Editing a minibinder against a DUF2237 family protein

The target was a DUF2237 family protein.

Target sequence: MLPDPAPERDDIERNVLGGPLQPCGTDPVTGFYRDGHCASGPEDLGRHTVCAVVSTEFLAAQRELGNDLTTPRPEYGFPGLRPGDRWCVVAVRWLQAYQAGAASGVVLAATNARALEVVPLEALRQHAVDVPDDVSGLE

Starting binder sequence: LKEYIIRYFEEVADYVVRELGGDDLESYREFREILRRAAEAESLSLKEIREINEAAEDFMRDAFEAAGDDRYEEVFYRIFKF

This is the structural model for those sequences.
């Protein structure tokens, strides 16, 4: 019996909330595939899956850890980031910054569920910028 | 938390060896030793995380060089950058 064929490219990827993966950003255009989504196929060993809202502190930590996110690299379609930009960051790089006390904000709706292969959900939730507290919690 | 970081780098090591070889390189042994020590530590400091990152980079660079493959920069950026 032959294995099932690989899923087609139009399959909907899921975010860490269980819903359809939302766009991360297009100014700058981000994503492993440079399509504005944190989409991640099996070839994306880096898991460019965390939709980060980068900060000065996060960018500095990334540079210290060998990941210069501020210098443009046009040969890789990388525009260089400024504080406030959204970017689909390599999952382990985000986790390393989190461990160093320099995690960025995270857009959970735009963060691919595959990030959970590398990063605990609790860490991502701690820094979420898009999931409001329960609105009834105005109580 | 360190277990997630270590598992990721073990996966990277396996990928590079599968694609290029290099499990006979001194930089491979050094990288694996750093990962083994990290697994035994109670936690990882920023300095230790940087050392893991640098050891991975050293191994990958050596593996591409030993294989005569000039794509190190391209592949490394796809795996670890941005």
């Amino acid at each position: 019996m032959l294995p099932d064929p690989a899923p087609e490219r139009d399959d909907i990827e899921r975010n860490v909330l269980g819903g359809p993966l939302q766009p991360c950003g297009t100014d700058p255009v981000t994503g492993f595939y440079r399509d504005g989504h944190c989409a991640s196929g099996p070839e994306d060993l880096g898991r460019h899956t965390v939709c980060a809202v980068v900060s000065t502190e996060f960018l500095a930590a990334q540079r210290e850890l060998g990941n210069d996110l501020t210098t443009p690299r046009p040969e890789y379609g990388f525009p260089g980031l400024r504080p406030g930009d959204r970017w689909c960051v390599v999952a382990v790089r985000w986790l390393q910054a989190y461990q160093a006390g320099a995690a960025s904000g995270v857009v959970l709706a735009a963060t691919n569920a595959r990030a959970l292969e590398v990063v605990p959900l609790e860490a991502l939730r701690q820094h979420a910028v898009d999931v409001p507290d329960d609105v009834s919690g105005l109580e | 938390l360190k277990e997630y970081i270590i598992r990721y780098f073990e996966e990277v090591a396996d990928y590079v060896v599968r694609e290029l070889g290099g499990d006979d390189l001194e930089s491979y042994r050094e990288f694996r030793e750093i990962l083994r020590r990290a697994a035994e530590a109670e936690s990882l400091s920023l300095k230790e995380i940087r050392e893991i990152n640098e050891a991975a980079e050293d191994f990958m660079r050596d593996a591409f060089e030993a294989a005569g493959d000039d794509r190190y920069e391209e592949v490394f950026y796809r795996i670890f950058k941005f």

Every structure and outcome described here was predicted by computation, and none was measured.

The first candidate combined the edits E30R, R32K and K81Q. In the starting binder, which served as the reference, Glu30 and Arg32 on helix 2 had no steady target contact. Lys81, in the tail, hydrogen-bonded to the target's His48 and Gly66 and lay near its Arg93. The candidate was predicted to bind better and became the reference. The helix 2 positions remained out of contact, while Gln81 kept only the backbone bond to His48. Removing a positive charge beside Arg93 may have helped, though this candidate alone could not separate the edits.

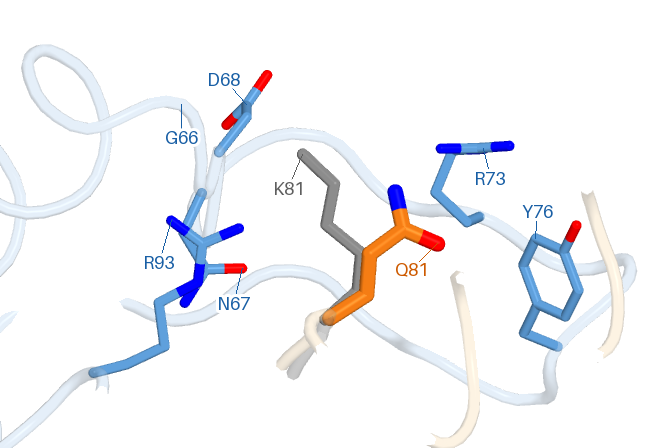
The K81Q edit near target Gly66, Asn67 and Arg93, with the old side chain in gray, the new one in orange and target residues in blue. Each close-up shows one of several predicted models, with close polar atoms joined by dashes; some don't hold up in repeat predictions, and the text doesn't count them.

Next came Y77R, on helix 4, where the tyrosine had hydrogen-bonded to the target's Arg34 and rested against its Tyr76. The predicted effect was positive, and the edit was carried forward. Arg77 still leaned on Tyr76 but sat near the target's Arg73, an unfavorable pairing of charges, so its own contacts did not explain the gain. Shifts elsewhere may have contributed, as the binder's Arg78 reached Tyr76 and its Phe80 settled against the target's Leu45.

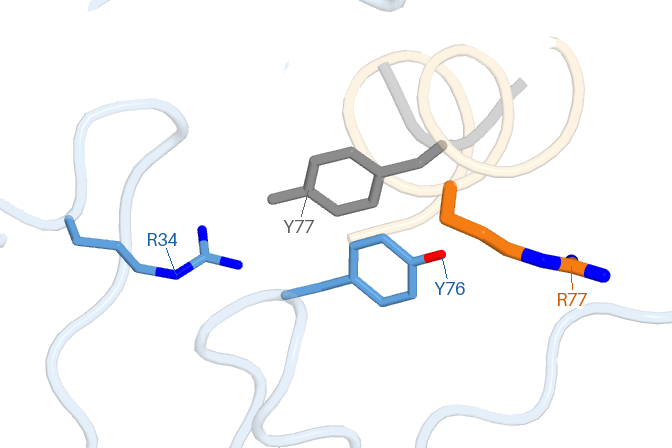
The Y77R edit beside target Arg34 and Tyr76.

Q81K put lysine back in the tail, replacing a glutamine that, in the current reference, lay against the target's Asn67 and hydrogen-bonded to it. This candidate was predicted to bind far more weakly and was dropped. Lys81 bonded to the target's His48 and Gly66 but again approached Arg93. Repulsion between these positive side chains probably outweighed the hydrogen bonds, which suggested that K81Q had mattered in the first candidate.

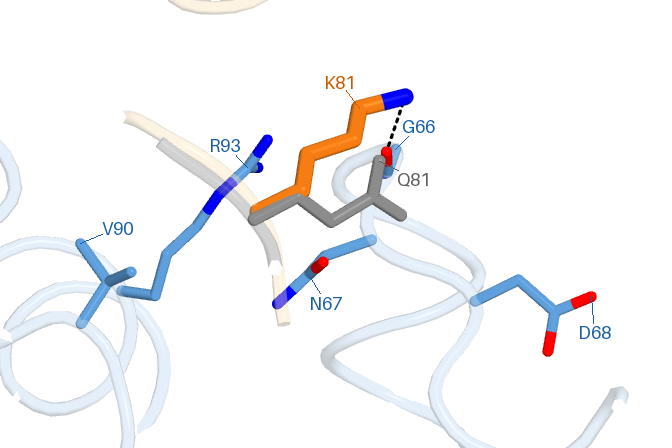
The Q81K edit with target Gly66, Asn67 and Arg93.

Y4H, L44V and R50K were tried together. The binder's Tyr4, on helix 1, had rested on target Pro120, and its loop residue Leu44 had grazed target Gln99. Arg50, on helix 3, had lain against the target's Glu64 and Leu65, forming a salt bridge with the former. The combination was expected to be a weaker binder, so the reference stood. His4 added a hydrogen bond to the backbone of target Val118 and Val44 packed against Gln99, but Lys50 hardly reached its partners. The lost salt bridge was one possible cause, though no edit was isolated.

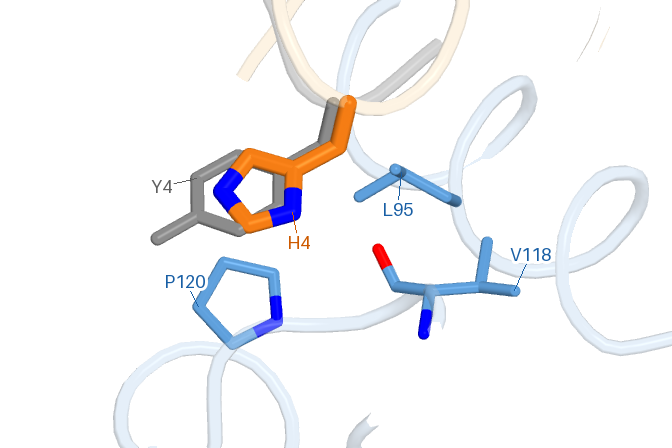
The Y4H edit near target Leu95, Val118 and Pro120.

L46E changed a helix 3 leucine that had nestled against the target's Glu64, Leu65 and Ala100. It was predicted to destabilize the complex greatly and was not kept. Of those contacts, Glu46 retained only Ala100. A carboxylate is costly to bury and would be repelled by Glu64, so it was probably a poor substitute for a nonpolar side chain covering Leu65.

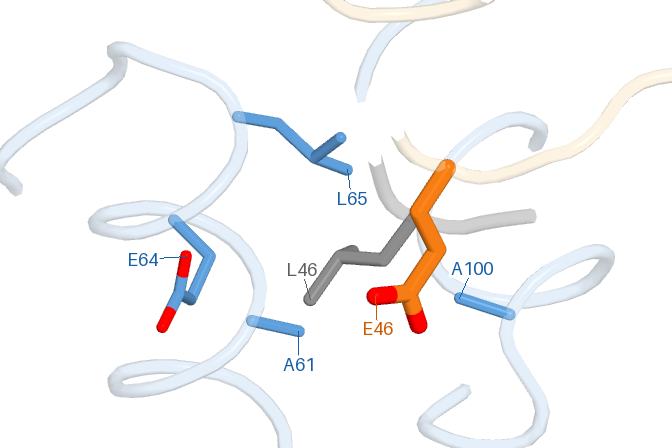
The L46E edit among target Glu64, Leu65 and Ala100.

Another candidate carried Y4L, I5S and R77E. The binder's Tyr4 had touched target Pro120, its Ile5 had packed against target Leu95, Gln96 and Gln99, and its Arg77 had sat by target Tyr76 and Arg73. The predicted effect was negative, leaving the reference unchanged. Leu4 contacted the target's Val118 and Pro120, and Glu77 stayed on Tyr76 without forming a salt bridge. Ser5 only brushed the target helix. A small polar residue may have left that surface poorly covered, but the other edits could have shared the blame.

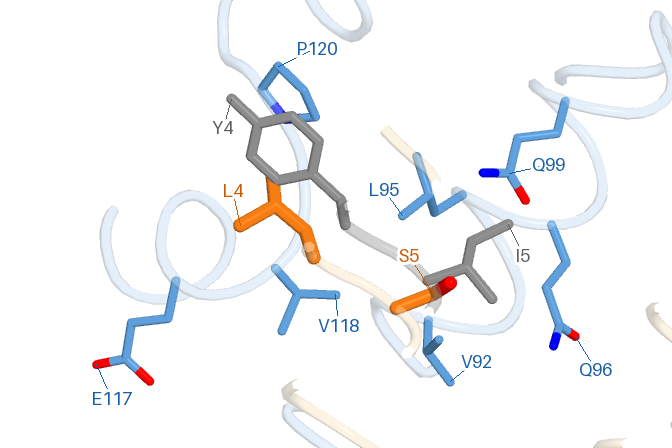
The I5S and Y4L edits facing target Leu95, Gln96, Gln99, Val118 and Pro120.

Y4F removed the hydroxyl from the binder tyrosine lying on target Pro120. Predicted binding was essentially unchanged, and the reference was retained. Phe4 made the same contact, suggesting that the ring did the packing and the hydroxyl added little.

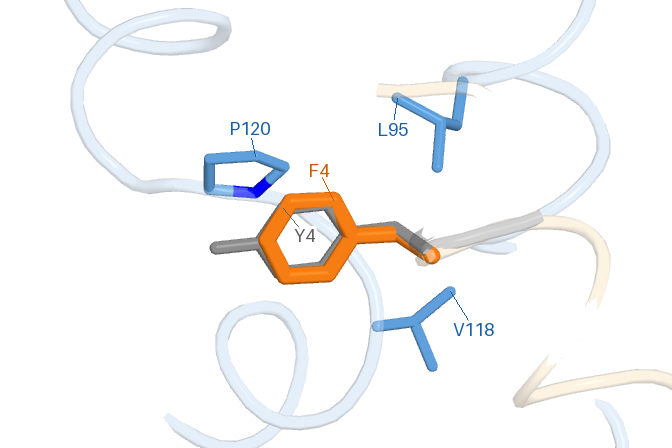
The Y4F edit beside target Leu95, Val118 and Pro120.

Y15R, N53F and F80Y followed as a set. The binder's Tyr15, on helix 1, had touched target Leu45, and its Asn53, on helix 3, had hydrogen-bonded to target Gln96 and the backbone of Leu65. Phe80, at the end of helix 4, had packed on the target's Leu45 and Gly46 while bonding through its backbone to Arg93. This candidate was predicted to bind much worse and was discarded. It could not be placed reliably on the target, so no new contacts could be read. Phenylalanine cannot supply asparagine's side-chain hydrogen bonds, but any of the edits might have been responsible.

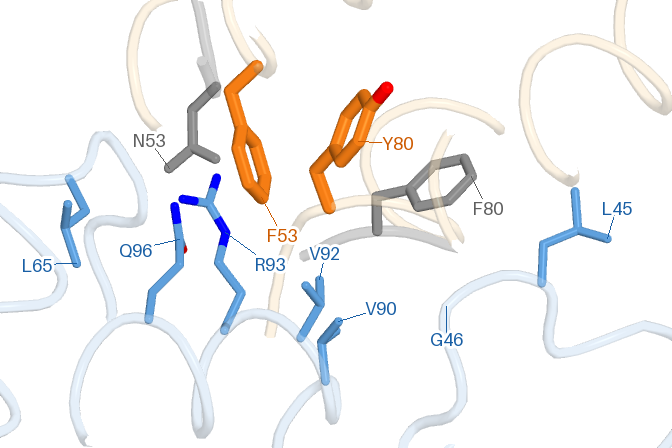
The F80Y and N53F edits with target Leu45, Gly46, Leu65, Arg93 and Gln96.

Y8F altered a helix 1 tyrosine that had hydrogen-bonded to the backbone of target Leu45 and packed against target Val92 and Val118. The edit was predicted to stabilize the complex, and this candidate became the reference. Phe8 gave up the hydrogen bond, kept both valine contacts and also met the target's Gly46. This largely nonpolar site probably suited a plain ring, since a buried hydroxyl sheds water at a cost that its hydrogen bond may not repay.

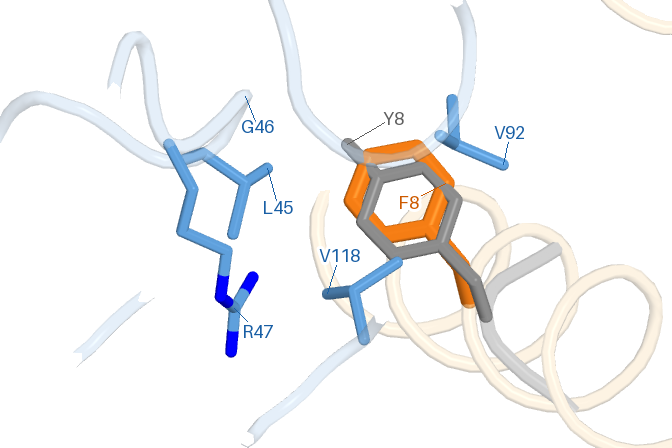
The Y8F edit among target Leu45, Gly46, Val92 and Val118.

F9W, L46Y and E73K were then combined. The binder's Phe9, on helix 1, had only skimmed target Val92 and Gln96, its Leu46 had rested on target Leu65, and its Glu73, on helix 4, had no lasting contact. The result was expected to be a much weaker binder and was set aside. Trp9 and Lys73 engaged the target little or not at all, whereas Tyr46 touched the target's Glu64, Leu65 and Ala100 and bonded to the backbone of Ala61. These contacts did not account for the decline, although the larger rings may have been hard to accommodate.

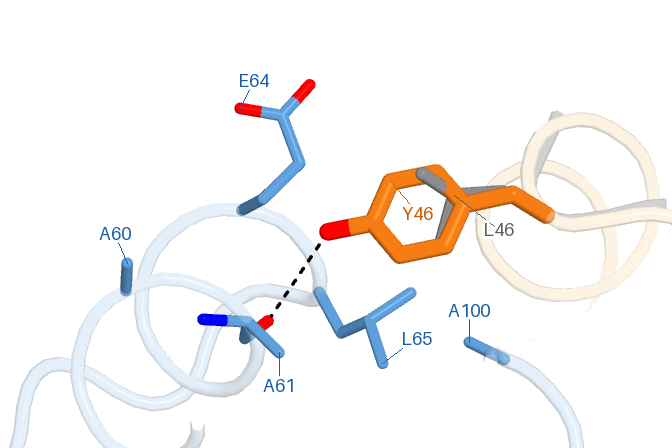
The L46Y edit near target Ala61, Glu64, Leu65 and Ala100.

Y4F was tried again, now with the binder's Phe8 present and its Tyr4 touching target Val118 as well as Pro120. The predicted effect was neutral, so tyrosine stayed. Phe4 preserved both contacts, again implying that the hydroxyl was dispensable.

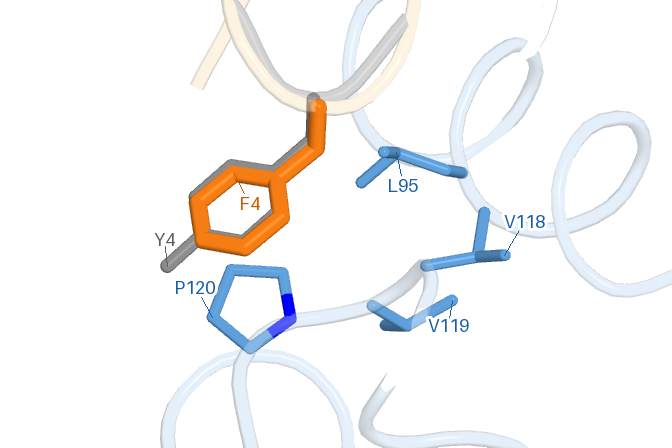
The Y4F edit next to target Val118, Val119 and Pro120.

F80L replaced a binder residue whose steady contact in this reference was a backbone hydrogen bond to target Arg93. The candidate was predicted to bind about as well and was not adopted. Leu80 made the same bond, which probably explained the tolerance, since a backbone interaction does not require a particular side chain.

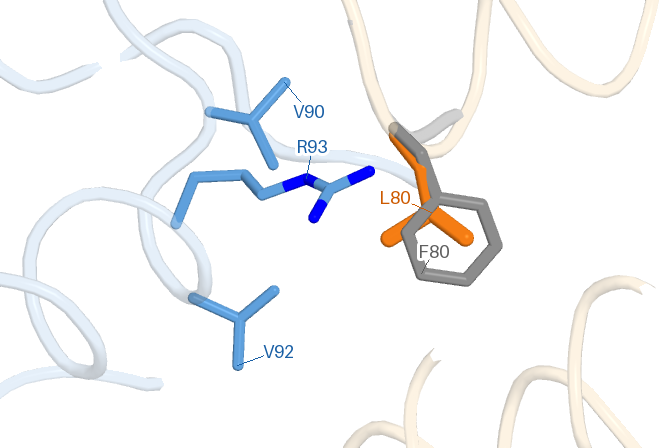
The F80L edit by target Val90, Val92 and Arg93.

Q81V returned to the tail, where glutamine now bonded through its backbone to target His48. Binding was predicted to be weaker, and glutamine was kept. Val81 preserved that bond, so the direct contact offered no explanation. Taken with the lysine result, this suggested that avoiding positive charge was not enough, and that a flexible, neutral, polar side chain suited the site better than a branched nonpolar one.

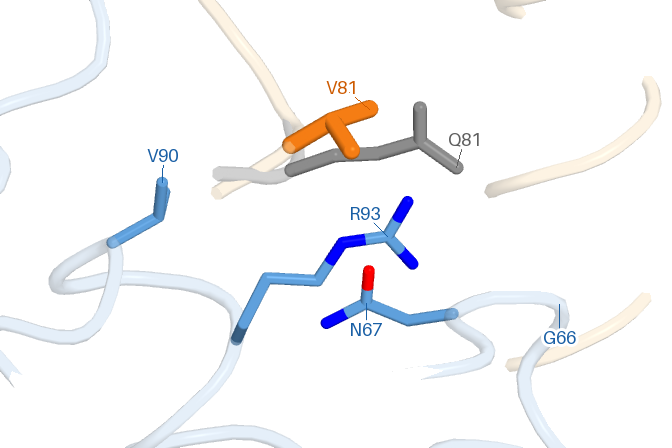
The Q81V edit near target Gly66, Asn67 and Arg93.

L1M, K2R and V12Y changed the binder's N-terminus and helix 1. Leu1 had lain against the target's Leu95, Tyr98, Gln99 and Pro120, while Lys2 and Val12 had only grazed target Gln99 and Leu45, respectively. No appreciable change in binding was predicted, and the reference held. Met1 traded Gln99 for the target's Ala123, Arg2 bonded to Gln99 through its backbone, and Tyr12 found no steady partner. Methionine probably covered the nonpolar patch much as leucine had, though opposing effects could have canceled.

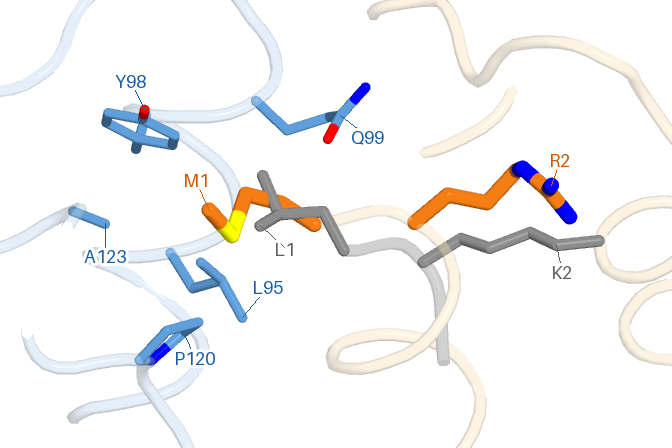
The L1M and K2R edits with target Leu95, Tyr98, Gln99, Pro120 and Ala123.

I49N made a helix 3 position polar, where isoleucine had packed against the target's Leu65, Gln96 and Gln99. Predicted affinity stayed about level, and the edit was not carried forward. Asn49 touched only Gln96 but hydrogen-bonded to it, which may have offset the lost packing. The salt bridge from binder Arg50 to target Glu64 also disappeared, a hint that it was not essential.

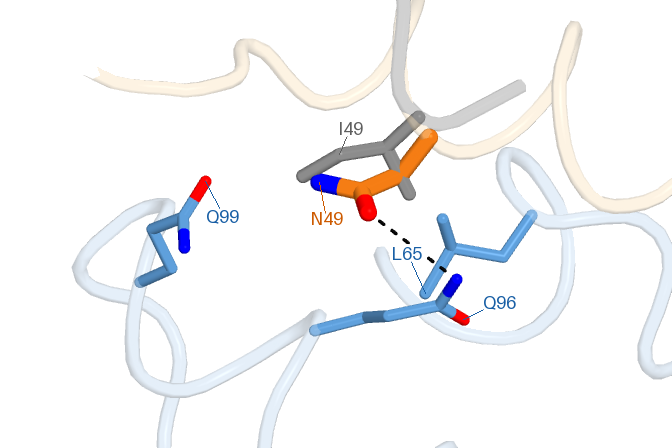
The I49N edit facing target Leu65, Gln96 and Gln99.

F8D exchanged the binder ring lying against target Gly46, Val92 and Val118 for a short acidic side chain. This candidate was predicted to bind far worse and was rejected. Asp8 formed a salt bridge with the target's Arg47 and still touched Val92, but lost Gly46 and Val118. The ion pair apparently could not replace nonpolar coverage, consistent with phenylalanine having also outperformed the more polar tyrosine.

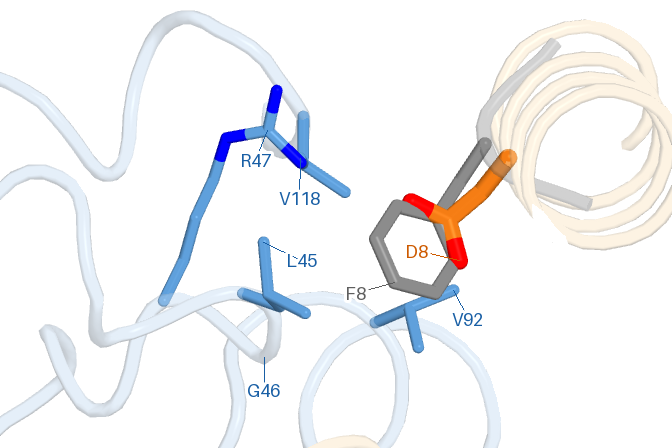
The F8D edit among target Gly46, Arg47, Val92 and Val118.

The best design overall was the reference established by Y8F, which also carried E30R, R32K, Y77R and K81Q. It was predicted to bind far better than the starting binder, with a confidently modelled interface.

Final binder sequence: LKEYIIRFFEEVADYVVRELGGDDLESYRRFKEILRRAAEAESLSLKEIREINEAAEDFMRDAFEAAGDDRYEEVFRRIFQF

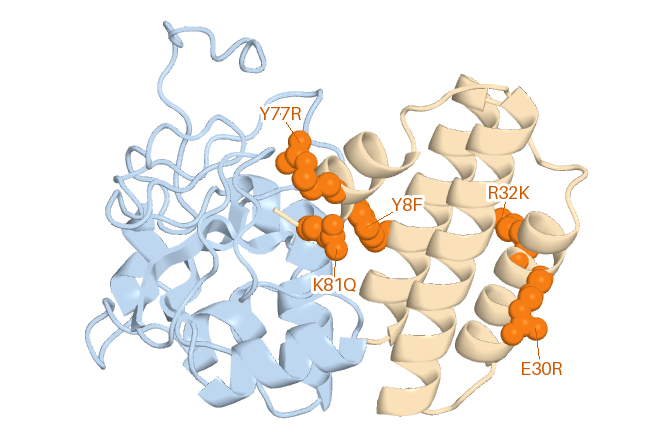
The whole final complex, with the target in pale blue, the binder in pale orange and side chains that differ from the start as orange spheres.

For this target, the predictions favored a nonpolar face on binder helix 1. Phenylalanine was preferred at position 8, against target Val92 and Val118, and either tyrosine or phenylalanine served at position 4, against Pro120. Binder Leu1 and Ile5 extended this face over target Leu95. On helix 3, the predictions favored leucine over glutamate at position 46, beside target Leu65, while position 49 accepted isoleucine or asparagine.

Toward the binder's C-terminus, they favored arginine over tyrosine at position 77, for unclear reasons, phenylalanine or leucine at 80, and neutral, polar glutamine at 81, near target Arg93. The final model also retained the hydrogen bonds of binder Asn53, the salt bridges from binder Glu11 and Arg50 to target Arg47 and Glu64, and the packing of binder Phe82 against target Tyr76, Phe78 and Trp87, though none of these positions was edited alone. The clearest things to avoid, according to the predictions, were acidic side chains at binder positions 8 and 46 and lysine at 81, with valine at 81 carrying a smaller penalty.